# Nanobody replacements against a VHS domain-containing protein

The target is a VHS domain-containing protein from Astyanax mexicanus.

Target sequence: MEFLIGNPFSTPVGQRIEYATSSSLPSEDWGLNMEICDIVNETEEGPKDAVRAIKKRIVGNRNFREVMFALTVSSFLYSLHSS

Starting nanobody, numbered sequentially like the target: QVQLVQSGGGLVQAGGSLRLSCAASVRFSYIALMGWYRQAPGKQRELVADIIGRGLILYADSGKGRFTISRDNAKNTVYLQMNRLKPEDTAVYYCHALVIYGGLYEAWGQGTQVTVSS

Predicted complex (target, then binder):
Amino acid sequence: MEFLIGNPFSTPVGQRIEYATSSSLPSEDWGLNMEICDIVNETEEGPKDAVRAIKKRIVGNRNFREVMFALTVSSFLYSLHSS
Amino acid sequence: QVQLVQSGGGLVQAGGSLRLSCAASVRFSYIALMGWYRQAPGKQRELVADIIGRGLILYADSGKGRFTISRDNAKNTVYLQMNRLKPEDTAVYYCHALVIYGGLYEAWGQGTQVTVSS
Repeated sequence: MEFLIGNPFSTPVGQRIEYATSSSLPSEDWGLNMEICDIVNETEEGPKDAVRAIKKRIVGNRNFREVMFALTVSSFLYSLHSS
Repeated sequence: QVQLVQSGGGLVQAGGSLRLSCAASVRFSYIALMGWYRQAPGKQRELVADIIGRGLILYADSGKGRFTISRDNAKNTVYLQMNRLKPEDTAVYYCHALVIYGGLYEAWGQGTQVTVSS
């Protein structure tokens, strides 16, 4: 399935998640994470695109900072979508 | 090392239901992602469902609307409820986790056979 859907970082929301989860960031950026939440809600595909990008940042990734940043993004998205 | 112990599965008629369980040996706070994959004979292992972080869920298209992933944080256990089973769902189902305890690594359950007869 993954070979058919392309790069999760190439979607509008995916690009923002890639940036917000870069190990080059000094720390978690709440402003970027809130912006991602806004972008996710702009399209019907936004939520799926976000989860796929977060998964790409987590699975198989040895960079602990990127993984932890991605988990923070997931927590922001979970809080908004489950409420 | 984190262990994932699966239970459930078996033989069921088409249209039936099964619930798979997977208990982790660590708290979910040490697990970044947990979910289910399946592998049918002669096919590649494919995603069924994931839970990421606090509870973001992703379903693969093949089981969408029929399968529900859930978890019990107190028991460190993830479930896959499979309803309206079809013969095409016949596969070995594997619990999967990306663990952030003692490093960053993948853990897999032992596999559970699900066989759906017509």

All structures and binding effects here come from computer prediction, not laboratory measurement.

## R54->I and I100->N

Q: True or false: R54->I with I100->N would boost the starting nanobody's affinity.

A: False; predicted affinity falls, and the start remains the reference. In CDR2, R54 packs against target S75 and Y78 and hydrogen-bonds to S79, a bond isoleucine's side chain cannot make. In CDR3, I100 grazes a hydrophobic target patch that may suit asparagine poorly. The design has no reliable pose, so its new contacts are unknown.

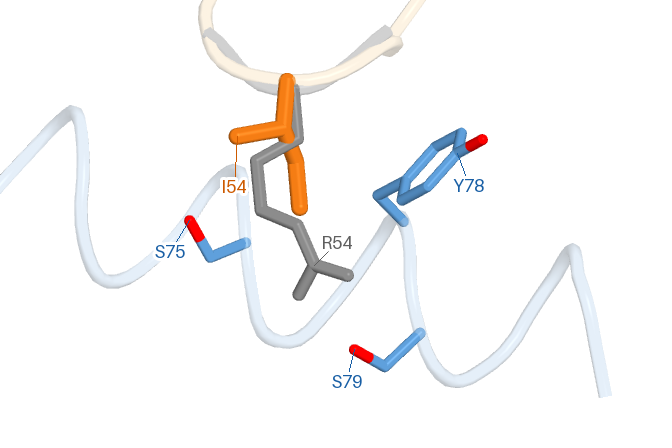
Binder R54->I beside target S75, Y78 and S79, with the old side chain gray, the new orange and target residues blue. In every panel, a dashed line is a polar contact in that particular model; some don't hold up in repeat predictions, and the text doesn't count them.

## G53->R and L58->N

Q: Is G53->R with L58->N, both in CDR2, a gain or a loss for binding?

A: Seemingly a loss, as modelled, with placement uncertain. G53 lies near target L71 and S74, while L58 rests on target V51. Putting charged or polar groups beside these partly nonpolar surfaces may be costly.

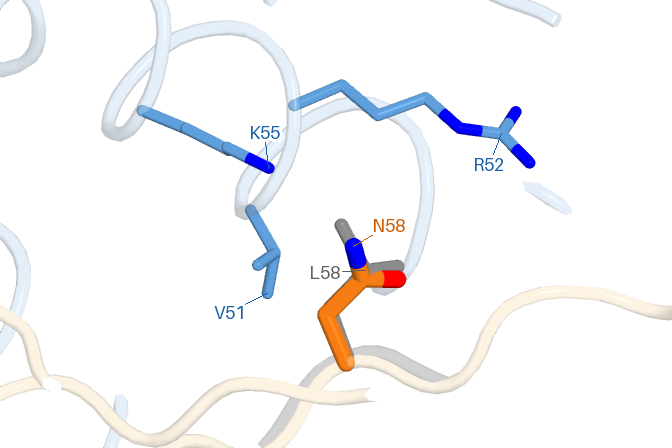
Binder L58->N, overlaid on the earlier pose, with target V51, R52 and K55.

## G55->W, L56->T and L58->F

Q: Evaluate G55->W, L56->T and L58->F together: better binder, worse binder, or equivalent?

A: A worse binder by prediction, with no convincing pose. In the reference, L56 nestles among target V51, S74, L77 and Y78, a space that threonine probably fills less well. The other replacements add bulk near target Y78 and V51, so the blame cannot be divided.

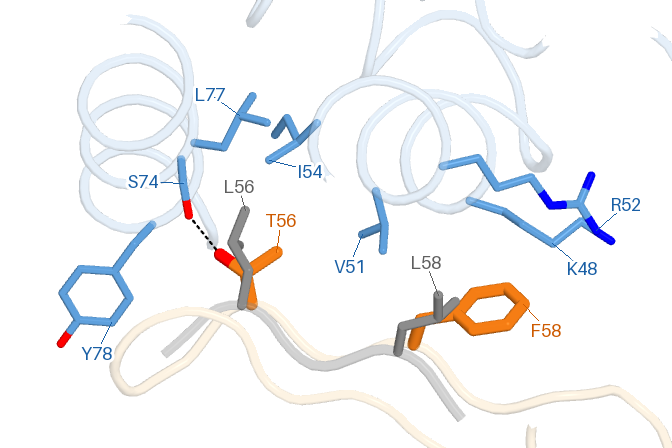
Binder L56->T and L58->F with target K48, V51, R52, I54, S74, L77 and Y78.

## G55->L and L104->N

Q: Would dropping G55->L with L104->N from the panel mean missing a better binder?

A: No; predicted binding declines, and the pose is unresolved. G55 only brushes target Y78, and leucine may restrict the loop there. L104, in CDR3, leans on target R62 and V67, where asparagine offers less nonpolar surface.

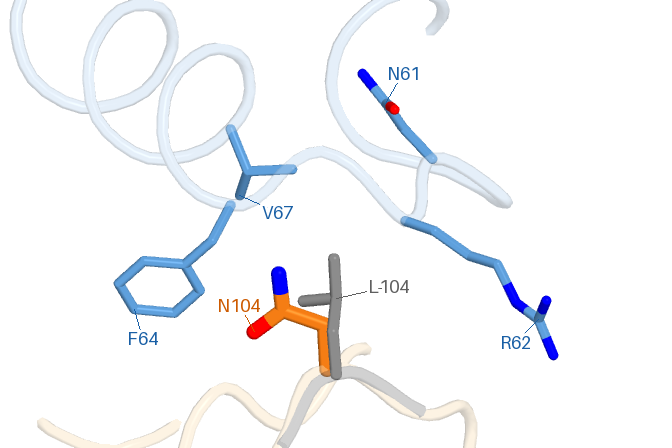
Binder L104->N, superimposed on the earlier pose, with target N61, R62, F64 and V67.

## I52->T and L104->Y

Q: Does I52->T with L104->Y compromise recognition of the target?

A: Yes, recognition is predicted to suffer. I52, in CDR2, packs against target I54 and K55, where threonine brings a hydroxyl and less hydrocarbon. Tyrosine may also fit poorly in L104's place, but without a dependable pose both explanations are conjecture.

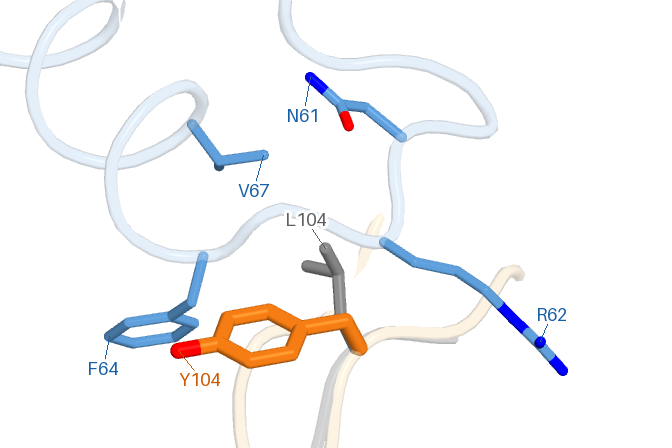
Binder L104->Y, laid over the earlier pose, with target N61, R62, F64 and V67.

## L33->V, G53->W and R54->P

Q: True or false: L33->V, G53->W and R54->P together would raise affinity.

A: True; predicted affinity rises, and this design becomes the reference. W53 packs on target L71 and S75 and makes a backbone hydrogen bond to S74. P54 gives up the bond to target S79 but lies against S74, S75 and Y78. In CDR1, V33 loses leucine's contact with target K55 and just reaches I58.

Elsewhere, binder L104 loses its packing, and a like-charge encounter between binder K64 and target K48 disappears. No single replacement can claim the gain.

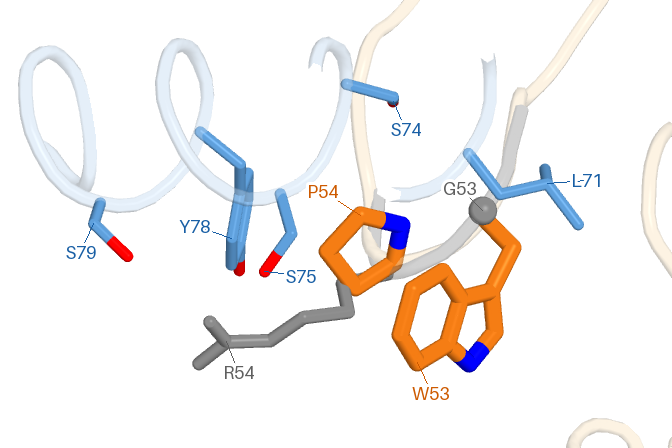
Binder R54->P and G53->W with target L71, S74, S75, Y78 and S79.

## P54->V and I100->W

Q: Would you call P54->V with I100->W a gain or a loss?

A: A large predicted loss, leaving no trustworthy pose. P54 sits against the target helix carrying S74, S75 and Y78, and I100 now contacts target F64. Branched valine or bulky tryptophan may disturb those fits.

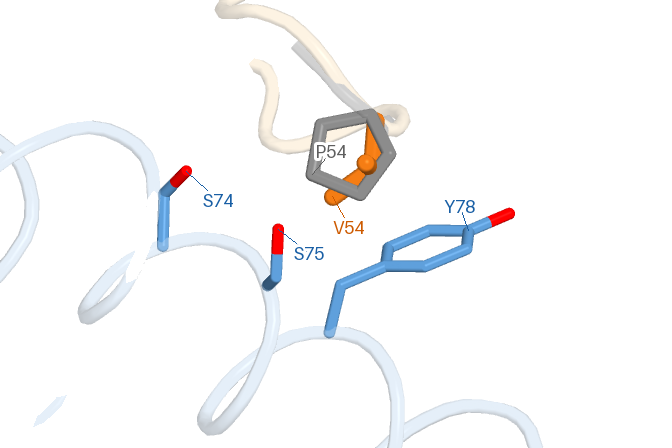
Binder P54->V with target S74, S75 and Y78.

## A32->V and G55->R

Q: Evaluate A32->V with G55->R: better, worse, or equivalent?

A: Far worse in the prediction, which cannot settle on a pose. A32, in CDR1, already meets target L71 with just a methyl group, so valine may crowd it. Arginine also replaces the flexible glycine near target Y78.

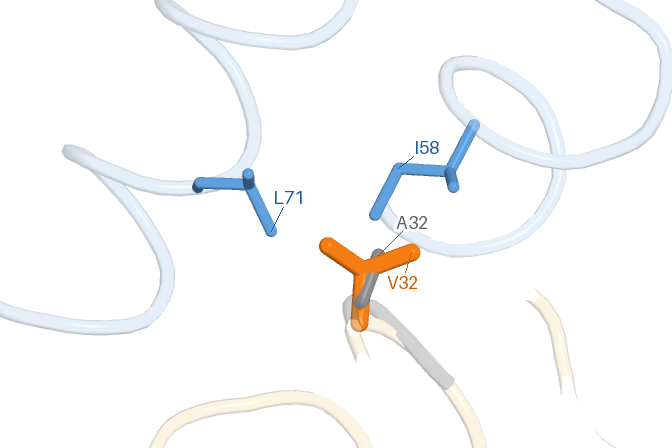
Binder A32->V with target I58 and L71.

## P54->A and L98->T

Q: Would setting aside P54->A with L98->T mean overlooking a better binder?

A: Yes, keep it; it is predicted to bind better and becomes the reference. A54 retains only target Y78 of proline's partners. T98, in CDR3, keeps target I58 but releases V59, and binder W53 loses its backbone bond.

In exchange, binder V33 and H96 reach target V59, and binder L104 regains target R62. The smaller side chains may let the nanobody settle differently, benefiting residues that are not themselves replaced.

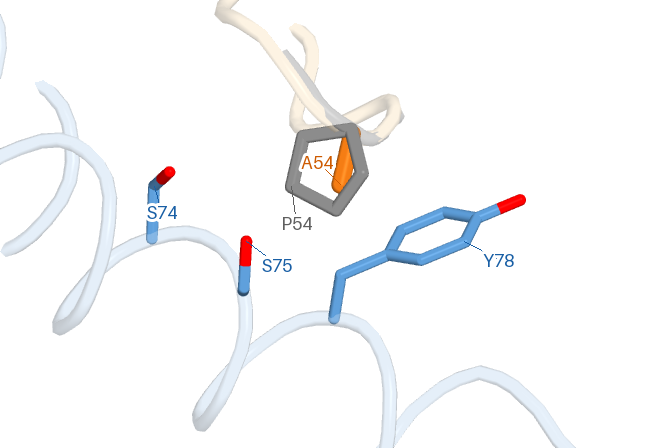
Binder P54->A with target S74, S75 and Y78.

## A32->F, L58->V and H96->W

Q: Do A32->F, L58->V and H96->W together compromise recognition?

A: Yes, severely, according to the prediction, and no credible pose emerges. Large rings replace A32 against target L71 and CDR3's H96 against target V59, possibly overfilling both spots. Valine shortens L58, which now spans target K48, V51 and R52.

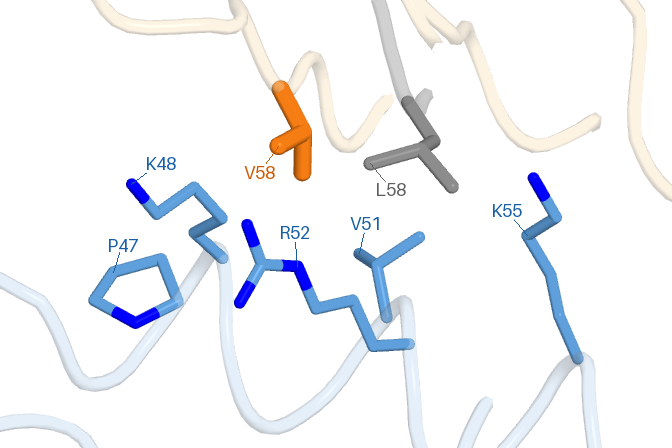
Binder L58->V with target P47, K48, V51, R52 and K55.

## I100->D

Q: True or false: I100->D would strengthen binding.

A: False; predicted affinity drops sharply. I100 lightly touches target F64, V67 and L71, whereas aspartate only skims F64. Binder I52 also loses target K55, and binder W53 loses target L71. A charge beside this hydrophobic patch probably unsettles the wider interface, so even a light contact can matter.

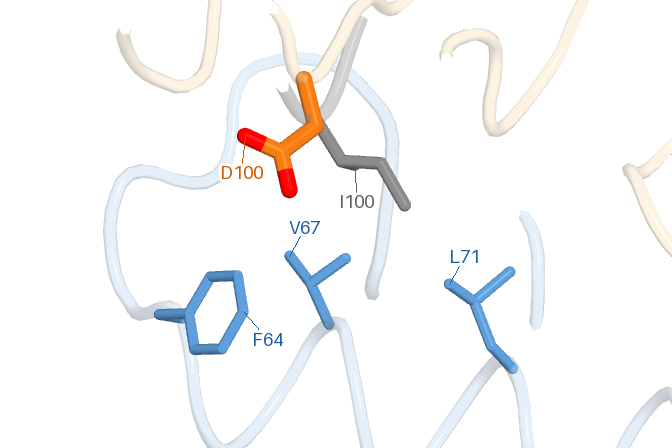
Binder I100->D with target F64, V67 and L71.

## D50->F and G55->D

Q: In your view, is D50->F with G55->D a gain or a loss?

A: A heavy loss as computed, with the pose in doubt. D50, in CDR2, forms a salt bridge with target K55, which phenylalanine cannot reproduce. That is a plausible cause, although G55 changes too.

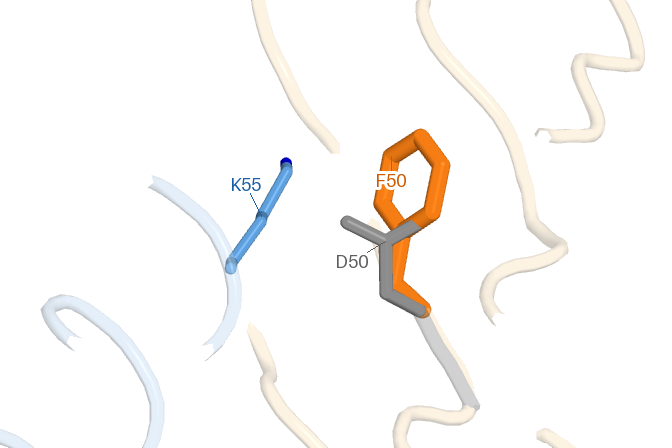
Binder D50->F, placed on the earlier pose, with target K55.

## Y59->T

Q: Evaluate Y59->T, in CDR2: better, worse, or equivalent?

A: A worse binder, by prediction. Both residues make only glancing contact with target K48, though binder I52 loses its packing on target K55. The local contacts do not explain this; tyrosine may help support the loop.

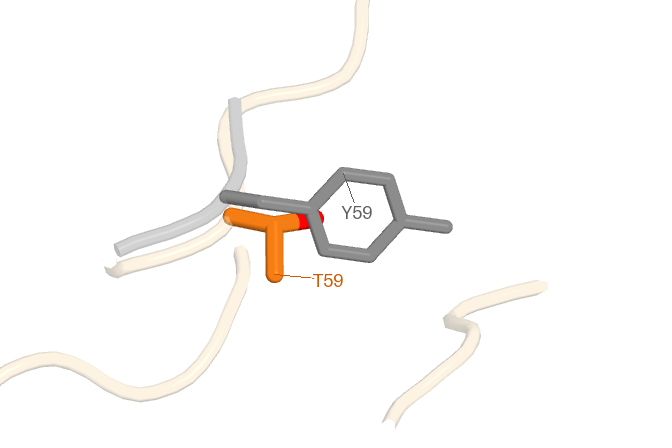
Binder Y59->T, with no target residue near enough to draw.

## W53->G

Q: If W53->G were left off the panel, would we miss a better binder?

A: Yes; predicted binding improves, making this the reference. Tryptophan packs on target L71, while the restored glycine merely brushes L71 and S74. Less contact does not explain a gain, but glycine may relieve crowding or backbone strain. A residue that arrives in a successful combination need not be worth keeping.

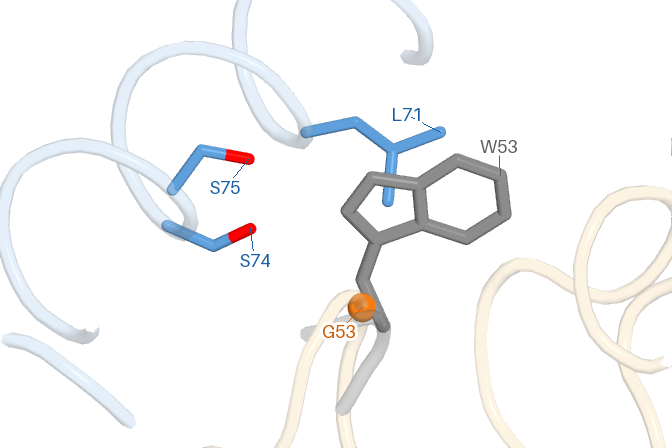
Binder W53->G with target L71, S74 and S75.

## I52->V and I57->F

Q: Does I52->V with I57->F, both in CDR2, impair recognition?

A: No, modelled recognition improves, and both replacements enter the reference. I52 packs only on target K55, while the smaller valine meets V51, I54 and K55. Position 57 hardly touches target V51 either way. New backbone hydrogen bonds join binder A54 to target S74 and binder Y59 to target K48. This suggests CDR2 seats more closely, though either replacement could be responsible.

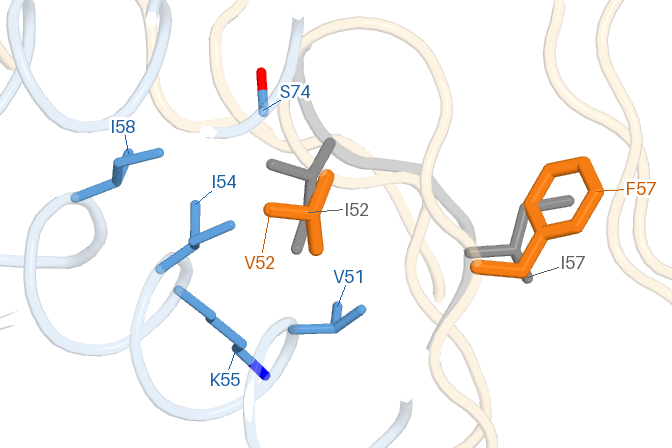
Binder I52->V and I57->F with target V51, I54, K55, I58 and S74.

## G55->F, Y59->H and L104->Y

Q: True or false: G55->F, Y59->H and L104->Y together would increase affinity.

A: False; computed affinity falls steeply, and no firm pose remains. L104 now fits against target R62, F64 and V67, where tyrosine may be too large. Histidine could keep Y59's backbone bond to target K48, but might support the loop differently. G55, beside target Y78, is again replaced in a losing design, though never alone.

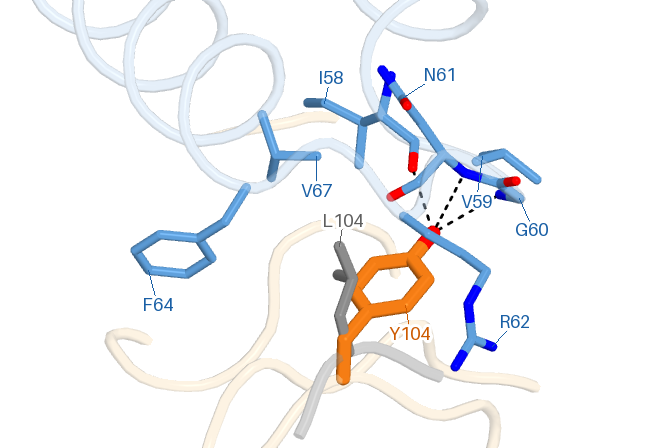
Binder L104->Y with target I58, V59, G60, N61, R62, F64 and V67.

## L104->R

Q: Is L104->R a gain or a loss for binding?

A: Seemingly a loss, as predicted. Arginine hydrogen-bonds to the backbone of target N61 and R62 and still packs on R62 and F64, but gives up V67. The new bonds apparently cannot repay the lost hydrophobic fit and the positive charge placed near target R62.

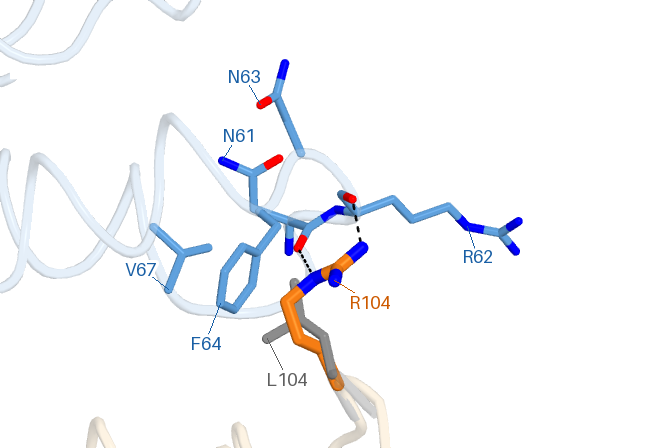
Binder L104->R with target N61, R62, N63, F64 and V67.

## What this target wants from a binder

The best design carries L33->V, I52->V, R54->A, I57->F and L98->T. It is predicted to bind far better than the start, with a confidently modelled interface.

Final sequence: QVQLVQSGGGLVQAGGSLRLSCAASVRFSYIAVMGWYRQAPGKQRELVADIVGAGLFLYADSGKGRFTISRDNAKNTVYLQMNRLKPEDTAVYYCHATVIYGGLYEAWGQGTQVTVSS

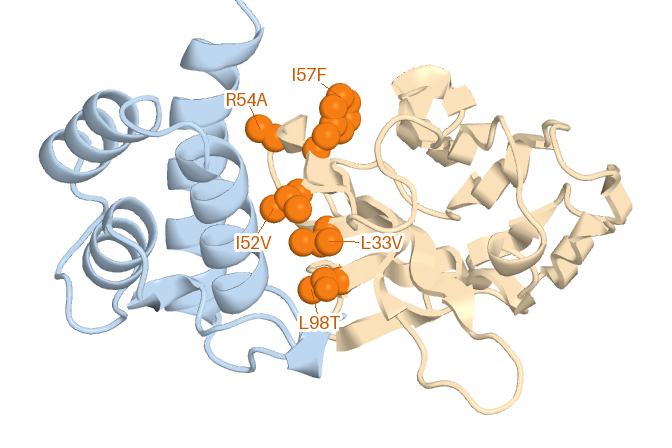
The final complex, with the target pale blue, the binder pale orange and side chains differing from the start as orange spheres.

The predictions favor compact, nonpolar packing against the target's helices. Binder V52, L56 and L58 surround target V51, with L56 also reaching L77 and Y78. Binder A32, V33 and T98 meet target I58, while L104 covers target R62, F64 and V67. Small residues at binder 53 and 54 suit the surface around target S74.

The favored design also gives the target's lysines polar partners: binder D50 and framework Y37 for K55, and framework D61 and the Y59 backbone for K48. At the target's loop, binder H96 and E106 contact V59, and E106 hydrogen-bonds to the G60 backbone.

The clearest predicted penalties at binder positions come from aspartate at 100, arginine at 104 and threonine at 59, and glycine is preferred to tryptophan at 53. Enlarging binder A32 or G55, or removing D50, also looks unfavorable, though that evidence comes only from combined replacements.